The target was ribosome-binding factor A from Sorangium cellulosum, a bacterial protein that helps the small ribosomal subunit mature. The site addressed by the binder, an antibody Fv, comprised a charged loop, the helices around it, and a nearby strand and loop.

Target sequence: MSGVVKRATRVAERLREDLSNLLRDLRDPRIAGVLVSRVEITDDLQSAKVHVRHEFGAEDAAARRALLKGLEAASGRLRRDVARTMGLRVVPTLRFFYDEGPDAERRIEELLREIKDGSSGERS

Starting antibody: VH: QVQLVQSGAEVKKPGASVKVSCKGSGYTFAYNWMHWVRQAPGQRLEWIGEINPFFRIAKYNQKFKGRVTLTVDISASTAYMELSSLRSEDTAVYYCARTNSDYDDAVFDIWGQGTLVTVSS VL: DVVMTQSPLSLPVTPGEPASISCRSSQSLVARTGGPRLNWYLQKPGQSPQLLIYGASNRFSGVPDRFSGSGSGTDFTLKISRVEAEDVGVYYCMQGLQSPYTFGQGTKVEIK

Predicted complex (target, then binder):
């Protein structure tokens, strides 16, 4: 039980590192400036959720969709490259998600500030 | 069917500026890097710079020290290269070239026809 | 900057015979992952350059199989197994690993 969890965690961290390096080498304009926030992998190592964001801060919805489309177009190639660098015979299927965590936190903070701010001059 | 069509030849005096256009067709303009390369008479090809047309972020060969500006007009599927403070050694054929998003590196799979810029007094 | 050095600079050939062009880089062209970032272009008389080989050994779409590329690290070779008249022009290697991207001096191939 614990040995299986430890393997999945090690594979997820290695996958995050390797994908971060591989993505810097891709020449697709849509994926320029991408960061890998975290990777979640199933215990059987067959599927990985790859959470990404732009390093330049939040982008509009069209830029986020374009990023995800660019990553999906490259996913087969990324799997082959990961297999080579990690020495795996079977590489998890990669599924890409935009990491909206930092943006959602800013939006919540803005809304709380707006609700609290019945007085002038403190919106910044 | 993919092609890059450049603006016509230019004759300029030293100290002037030139702006060369490059219109792409047959592909999604915003999803493919645009590069600029020049070739002076009898010289090797020389890379000028590149622009990410999606984010409009450019990177330049330091040799040009701020004399070059790369821009795009996505709605017109057109890239522009402007070179200022022209010198006689800037006389060259200027090419645009794209990198298809399927490649790992700066692979110029389609080139424009070239634009001759002549700088003379 | 990465210096690219070609040899020979001039290569007169007889049609039907093989030709070989060498390209050497001042630094390794092997990326962290993937193959070497070395490309070959042909510039025929009066034309724009055209892509022949990318990643040291991959033929671009439509390029005849008489063209082949090889090499790794800093030493690369373009071979033409049987030269044809349409193959005349100047051949350039280019490194695409790091900016500024740089080209070799060119190798002029002509029929003797």
């Amino acid at each position: 039980m614990s040995g299986v969890v430890k393997r999945a965690t090690r594979v997820a961290e290695r996958l995050r590192e390797d994908l971060s390096n591989l993505l810097r080498d891709l020449r697709d304009p849509r994926i320029a400036g991408v960061l890998v926030s975290r990777v979640e992998i199933t215990d059987d190592l067959q599927s990985a959720k790859v959470h990404v964001r732009h390093e330049f801060g939040a982008e509009d919805a069209a830029a986020r969709r374009a990023l995800l489309k660019g990553l999906e177009a490259a996913s087969g190639r990324l799997r082959r490259d990961v297999a080579r660098t990690m020495g795996l015979r079977v590489v998890p299927t990669l599924r890409f998600f935009y990491d909206e965590g930092p943006d959602a936190e800013r939006r919540i903070e803005e809304l709380l500030r707006e609700i609290k701010d019945g007085s002038s001059g403190e919106r910044s | 069917q993919v092609q890059l069509v450049q603006s016509g030849a230019e004759v300029k005096k030293p100290g002037a500026s030139v702006k060369v256009s490059c219109k792409g067709s047959g592909y999604t303009f915003a999803y493919n890097w645009m590069h600029w390369v020049r070739q002076a008479p009898g010289q090797r090809l020389e890379w000028i710079g590149e622009i990410n047309p999606f984010f409009r972020i450019a990177k330049y060969n330091q040799k040009f020290k701020g004399r070059v500006t790369l821009t795009v007009d996505i709605s017109a599927s057109t890239a522009y290269m402007e070179l200022s403070s022209l010198r006689s050694e800037d006389t060259a054929v200027y090419y645009c070239a794209r990198t298809n998003s399927d490649y790992d590196d700066a692979v110029f799979d389609i080139w424009g026809q070239g634009t001759l810029v002549t700088v003379s007094s | 900057d990465v210096v690219m050095t070609q040899s020979p600079l001039s290569l007169p050939v007889t049609p039907g015979e093989p030709a070989s062009i060498s390209c050497r880089s001042s630094q390794s062209l092997v990326a962290r992952t993937g193959g070497p970032r070395l490309n070959w272009y042909l510039q025929k008389p009066g034309q724009s350059p055209q892509l022949l080989i990318y990643g040291a050994s991959n033929r671009f779409s439509g390029v005849p199989d008489r063209f082949s590329g090889s090499g790794s690290g800093t030493d690369f070779t373009l071979k033409i197994s049987r030269v044809e008249a349409e193959d005349v022009g100047v051949y350039y290697c280019m490194q695409g690993l790091q900016s500024p991207y740089t080209f070799g001096q060119g190798t002029k191939v002509e029929i003797k």

All structures and binding outcomes described here were computed, not measured. Antibody residues carry H: for the heavy chain or L: for the light chain, and target residues have no prefix. Numbering is sequential along each chain.

In the starting model, CDR-H1 and CDR-H2 gathered around Arg27, Pro29 and Arg30, CDR-H3 reached Asp28 and Arg77, and CDR-L1 rested on Asn21 and Leu22. Each mutant was made from, and compared with, the best design so far, called the baseline.

The first mutant had tyrosine in place of H:Asp102 and glutamine in place of H:Asp104, both in CDR-H3. It scored about level with the baseline. Position 102 hydrogen-bonded to Arg77 through its backbone, and that bond survived the change of side chain. H:Gln104 gave up a salt bridge with Arg77 but still lay against it, touched Asp25 and hydrogen-bonded to Asp81. Elsewhere, H:Ile57 lost contact with Phe56. Gains and losses may have cancelled, and neither mutation was kept.

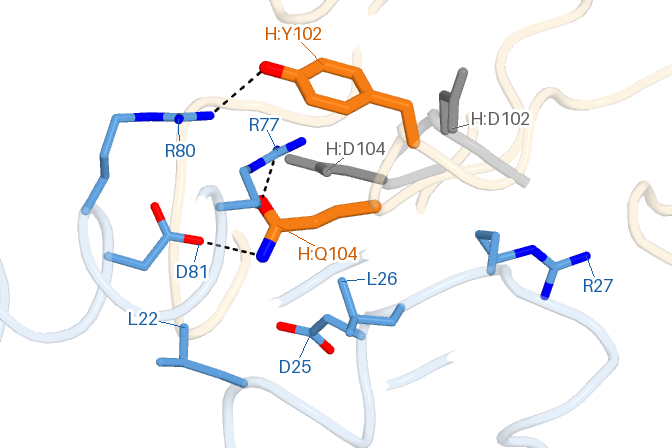
Tyrosine in place of H:Asp102 and glutamine in place of H:Asp104 near Asp25, Arg77 and Asp81, with old side chains gray, new ones orange and target residues blue. These views use one predicted model apiece and draw its polar contacts as dashes; the text goes by what most predictions agree on, which may be fewer bonds.

With methionine in place of H:Asn52 and leucine in place of H:Phe54, both in CDR-H2, the next mutant scored far below the baseline and was dropped. The asparagine had sat against Pro29 and hydrogen-bonded to its backbone, while the phenylalanine had covered Pro29, Ala63 and Ala66. The mutant could not be placed reliably on the target, so its contacts were unknown. Methionine lacks asparagine's amide and leucine lacks a ring, but this pair alone could not show which mattered.

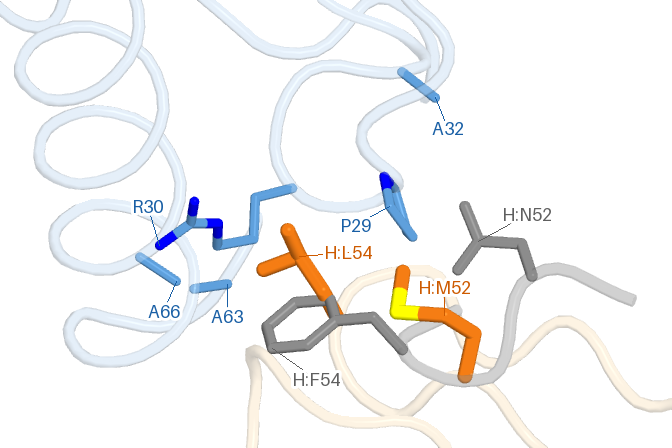
Methionine in place of H:Asn52 and leucine in place of H:Phe54, with Pro29, Ala63 and Ala66.

Tyrosine in place of H:Trp33, in CDR-H1, scored above the baseline and was carried forward. Both rings packed against Arg27 and Pro29, but only tryptophan hydrogen-bonded to the Arg27 backbone. That bond was evidently dispensable. The smaller ring may have fitted more comfortably, although the contacts themselves did not explain the gain.

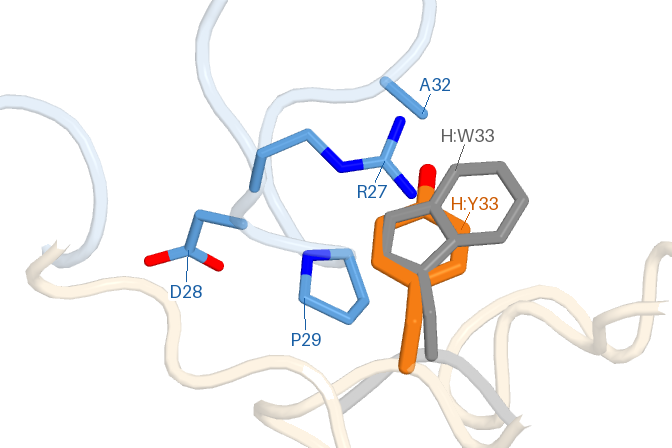
Tyrosine in place of H:Trp33, beside Arg27 and Pro29.

In CDR-L1, isoleucine in place of L:Gly34 left the score about where it was. Glycine had only grazed Arg84, whereas isoleucine rested against it, but the neighbouring L:Thr33 lost its contact with Asp81. One contact seemed to have been traded for another, and the glycine stayed.

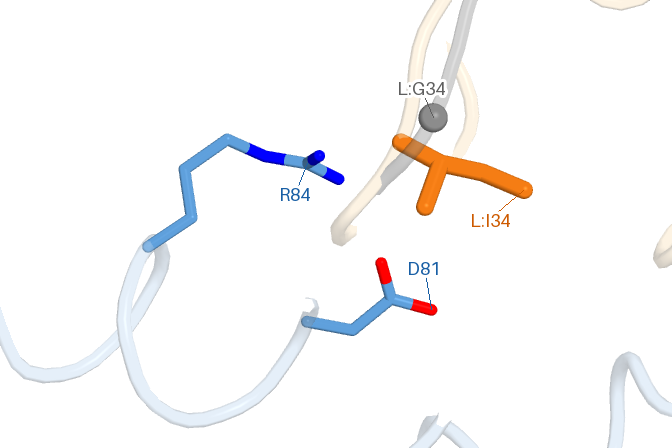
Isoleucine in place of L:Gly34, near Asp81 and Arg84.

A mutant with tyrosine in place of H:Asn52 scored far below the baseline. Here too, no dependable model of the complex emerged, and this time a single mutation was responsible. Tyrosine and methionine are both larger than asparagine, which suggested that the position needed a compact side chain able to donate a hydrogen bond to the Pro29 backbone. The asparagine was retained.

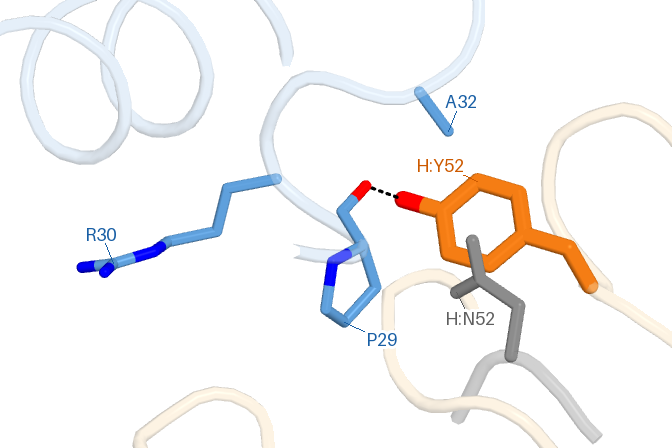
Tyrosine in place of H:Asn52, with Pro29, Arg30 and Ala32.

Serine in place of H:Glu50, in CDR-H2, scored below the baseline and was set aside. Glutamate had formed a salt bridge with Arg27, while the short, neutral serine made no lasting contact with the target. The backbone of L:Gly96 picked up a hydrogen bond to Arg27, but this apparently did not make up for the missing charge partner.

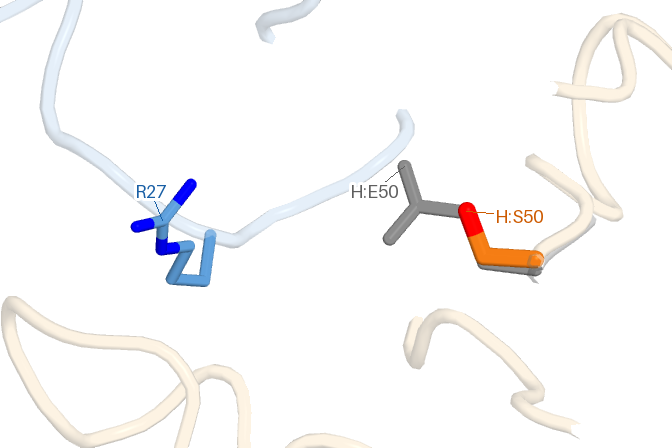
Serine in place of H:Glu50, shown with Arg27.

Putting glutamate in place of H:Ser101, in CDR-H3, took the score below the baseline. Serine had lain against Asp28. Glutamate did too, but it brought a negative charge close to the target's own. Repulsion between the two carboxylates was the likely cost, and serine remained.

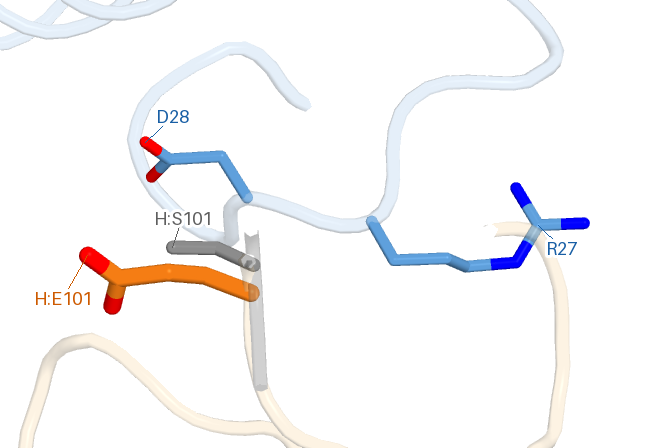
Glutamate in place of H:Ser101, next to Arg27 and Asp28.

Further along CDR-H3, glycine in place of H:Asp105 scored above the baseline and was adopted. The aspartate had merely brushed Arg27, and glycine made similarly faint contact with Asp25 and Arg27, so direct contacts offered little explanation. Removing an acid near Asp25 may have helped, or glycine may have let the loop take a shape that other residues resist.

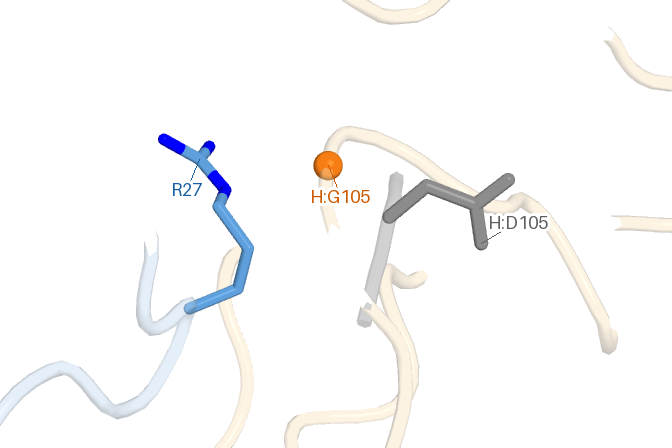
Glycine in place of H:Asp105, near Arg27.

Aspartate in place of H:Tyr33 gave a mutant that scored far below the baseline. It formed a salt bridge with Arg27, and L:Tyr101 added a hydrogen bond to the same arginine, but the ring's packing against Arg27 and Pro29 was gone. Since tryptophan and tyrosine had both supplied that packing, an aromatic face appeared to be worth more here than another acid for an arginine that already had H:Glu50. Tyrosine was kept.

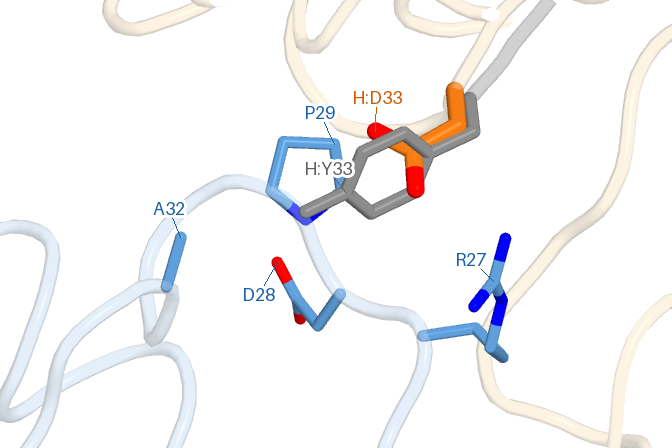
Aspartate in place of H:Tyr33, beside Arg27, Asp28 and Pro29.

On its own, leucine in place of H:Phe54 scored on a par with the baseline and was not taken up. Leucine held on to Pro29 and Arg30 but lost Ala63 and Ala66, while H:Phe55 took over a contact with Ala63. A smaller hydrophobic residue thus seemed adequate. This pointed to the methionine at H:52 as the main problem in the earlier double mutant, although the baseline had since changed.

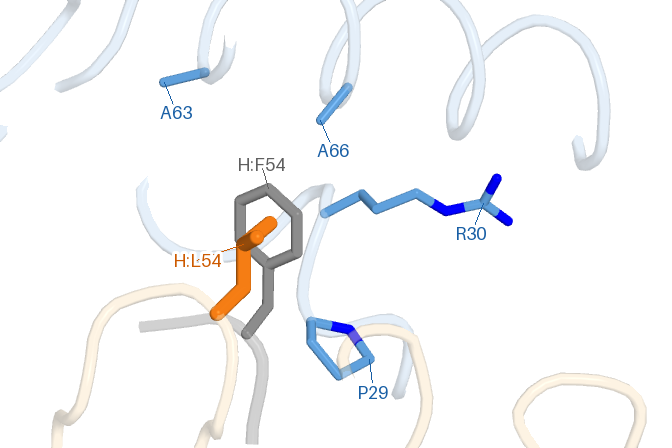
Leucine in place of H:Phe54, with Pro29, Arg30, Ala63 and Ala66.

With tyrosine in place of L:Arg32, in CDR-L1, the design scored above the baseline and replaced it. Arginine had packed only against Asn21. Tyrosine spread across Asp18, Asn21, Leu22 and Thr85 and hydrogen-bonded to Asp18. A ring with a polar tip probably suited this helical surface, where a leucine lay among polar residues. Elsewhere, H:Phe55 met Phe56, L:Thr33 gained a backbone hydrogen bond to Arg84, and H:Asp104 came close to the similarly charged Asp25.

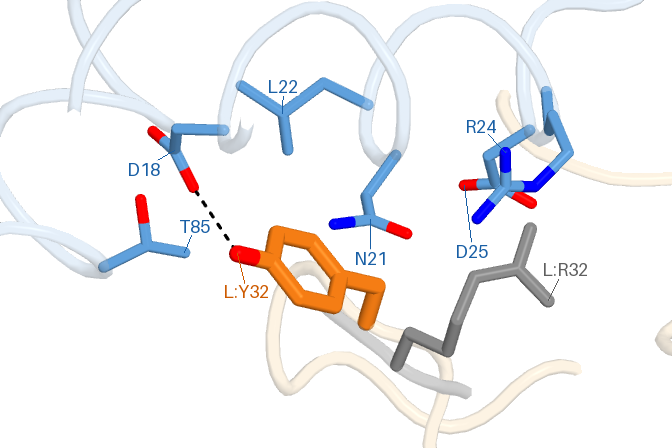
Tyrosine in place of L:Arg32, near Asp18, Asn21, Leu22 and Thr85.

The next mutant combined asparagine in place of H:Thr99, in CDR-H3, with serine in place of L:Thr33, in CDR-L1. It scored above the baseline, and both mutations were carried forward. H:Thr99 had made no consistent contact, whereas asparagine lay against Arg27 and hydrogen-bonded to it. L:Ser33 kept the contact with Asp81 but lost the backbone bond to Arg84. In addition, H:Gly105 and Asp25 became joined by a hydrogen bond between their backbones. The new bonds were a plausible source of the gain, but neither mutation was tested alone, so neither could be given the credit.

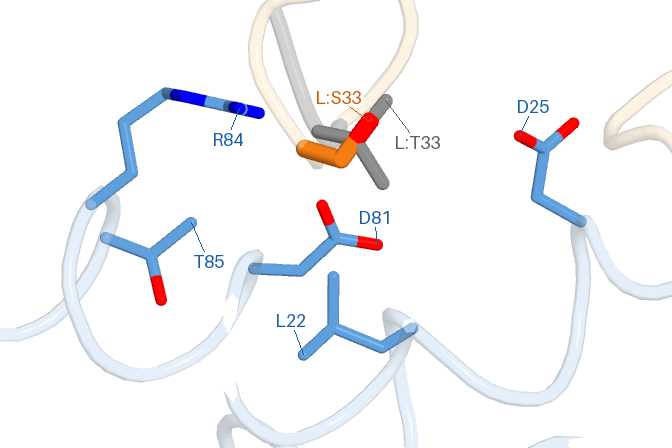
Serine in place of L:Thr33, with Asp81, Arg84 and Thr85.

Tyrosine in place of H:Asn52, paired with leucine in place of H:Phe54, scored far below the baseline and was discarded. The baseline had held Pro29 through the asparagine's hydrogen bond and packing, with the phenylalanine over Pro29, Arg30 and Ala66. The mutant yielded no trustworthy arrangement to compare with this. The earlier single mutants implicated the loss of asparagine, and the improvements gathered elsewhere did not rescue the pair.

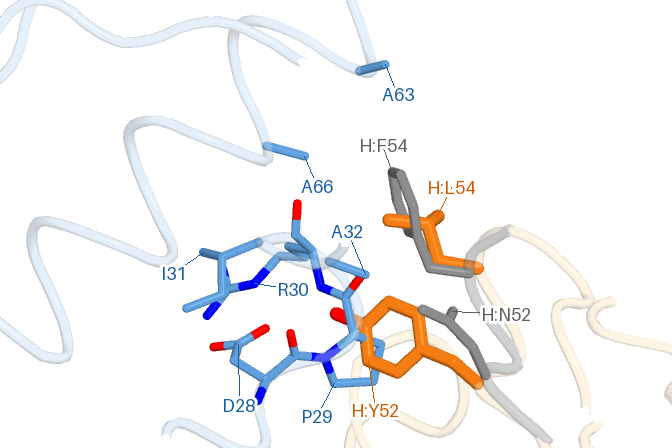
Tyrosine in place of H:Asn52 and leucine in place of H:Phe54, laid onto the earlier design's pose near Pro29, Arg30 and Ala66.

When tyrosine stood in place of L:Ser33, the score fell below the baseline. Serine had touched only Asp81, while tyrosine reached Leu22, Asp81, Arg84 and Thr85 and hydrogen-bonded to Arg84. However, L:Tyr32 lost its contact with Thr85. The adjacent rings may have competed for the same surface, which would explain why added contacts did not improve predicted binding. Serine stayed.

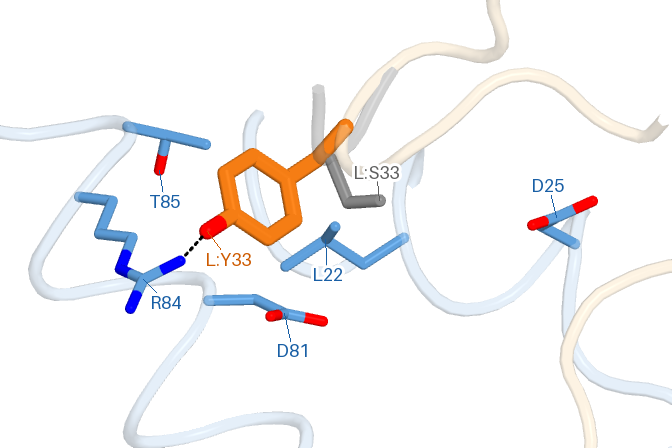
Tyrosine in place of L:Ser33, near Leu22, Asp81, Arg84 and Thr85.

Isoleucine in place of H:Tyr31, in CDR-H1, scored much the same as the baseline, which was left unchanged. Either side chain rested against Arg30, suggesting that this contact needed neither the ring nor its hydroxyl.

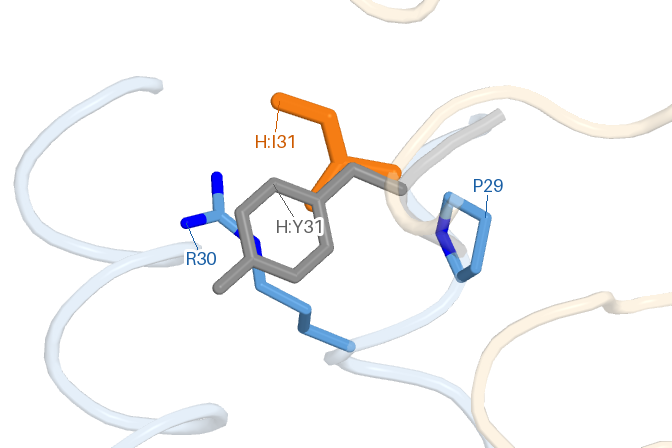
Isoleucine in place of H:Tyr31, beside Pro29 and Arg30.

The best design overall carried tyrosine in place of H:Trp33, asparagine in place of H:Thr99, glycine in place of H:Asp105, tyrosine in place of L:Arg32 and serine in place of L:Thr33. It scored far above the starting antibody, and its interface was predicted with confidence.

Its sequence: VH: QVQLVQSGAEVKKPGASVKVSCKGSGYTFAYNYMHWVRQAPGQRLEWIGEINPFFRIAKYNQKFKGRVTLTVDISASTAYMELSSLRSEDTAVYYCARNNSDYDGAVFDIWGQGTLVTVSS VL: DVVMTQSPLSLPVTPGEPASISCRSSQSLVAYSGGPRLNWYLQKPGQSPQLLIYGASNRFSGVPDRFSGSGSGTDFTLKISRVEAEDVGVYYCMQGLQSPYTFGQGTKVEIK

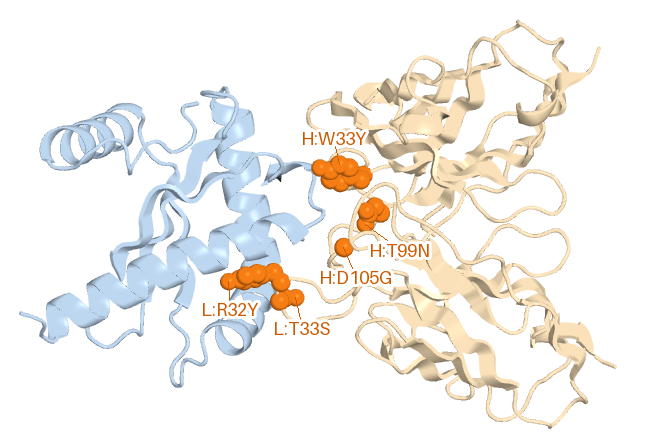
The whole final complex, with the target pale blue, the antibody pale orange and the side chains that differ from the start as orange spheres.

Taken together, the predictions favored a binder built around Arg27 and Pro29. That meant an aromatic ring at H:33 against both, preferably tyrosine, a glutamate at H:50 to pair with Arg27, and an asparagine at H:52 to bond to the Pro29 backbone. On the neighbouring helices they favored tyrosine at L:32, spanning Asp18, Asn21, Leu22 and Thr85. In CDR-H3 they favored a small neutral residue at H:101 beside Asp28 and glycine at H:105 beside Asp25, while the loop held Arg77 through backbone hydrogen bonds and a salt bridge from H:Asp104. Asparagine at H:99 and serine at L:33 were favored as a pair. H:31, H:54 and L:34 tolerated the aliphatic replacements tried, and H:102 and H:104 tolerated a joint change.

The changes to avoid, by these predictions, were a larger residue at H:52, an acid instead of the ring at H:33, loss of the charge at H:50, a negative charge facing Asp28, and a second bulky ring next to L:Tyr32 at L:33.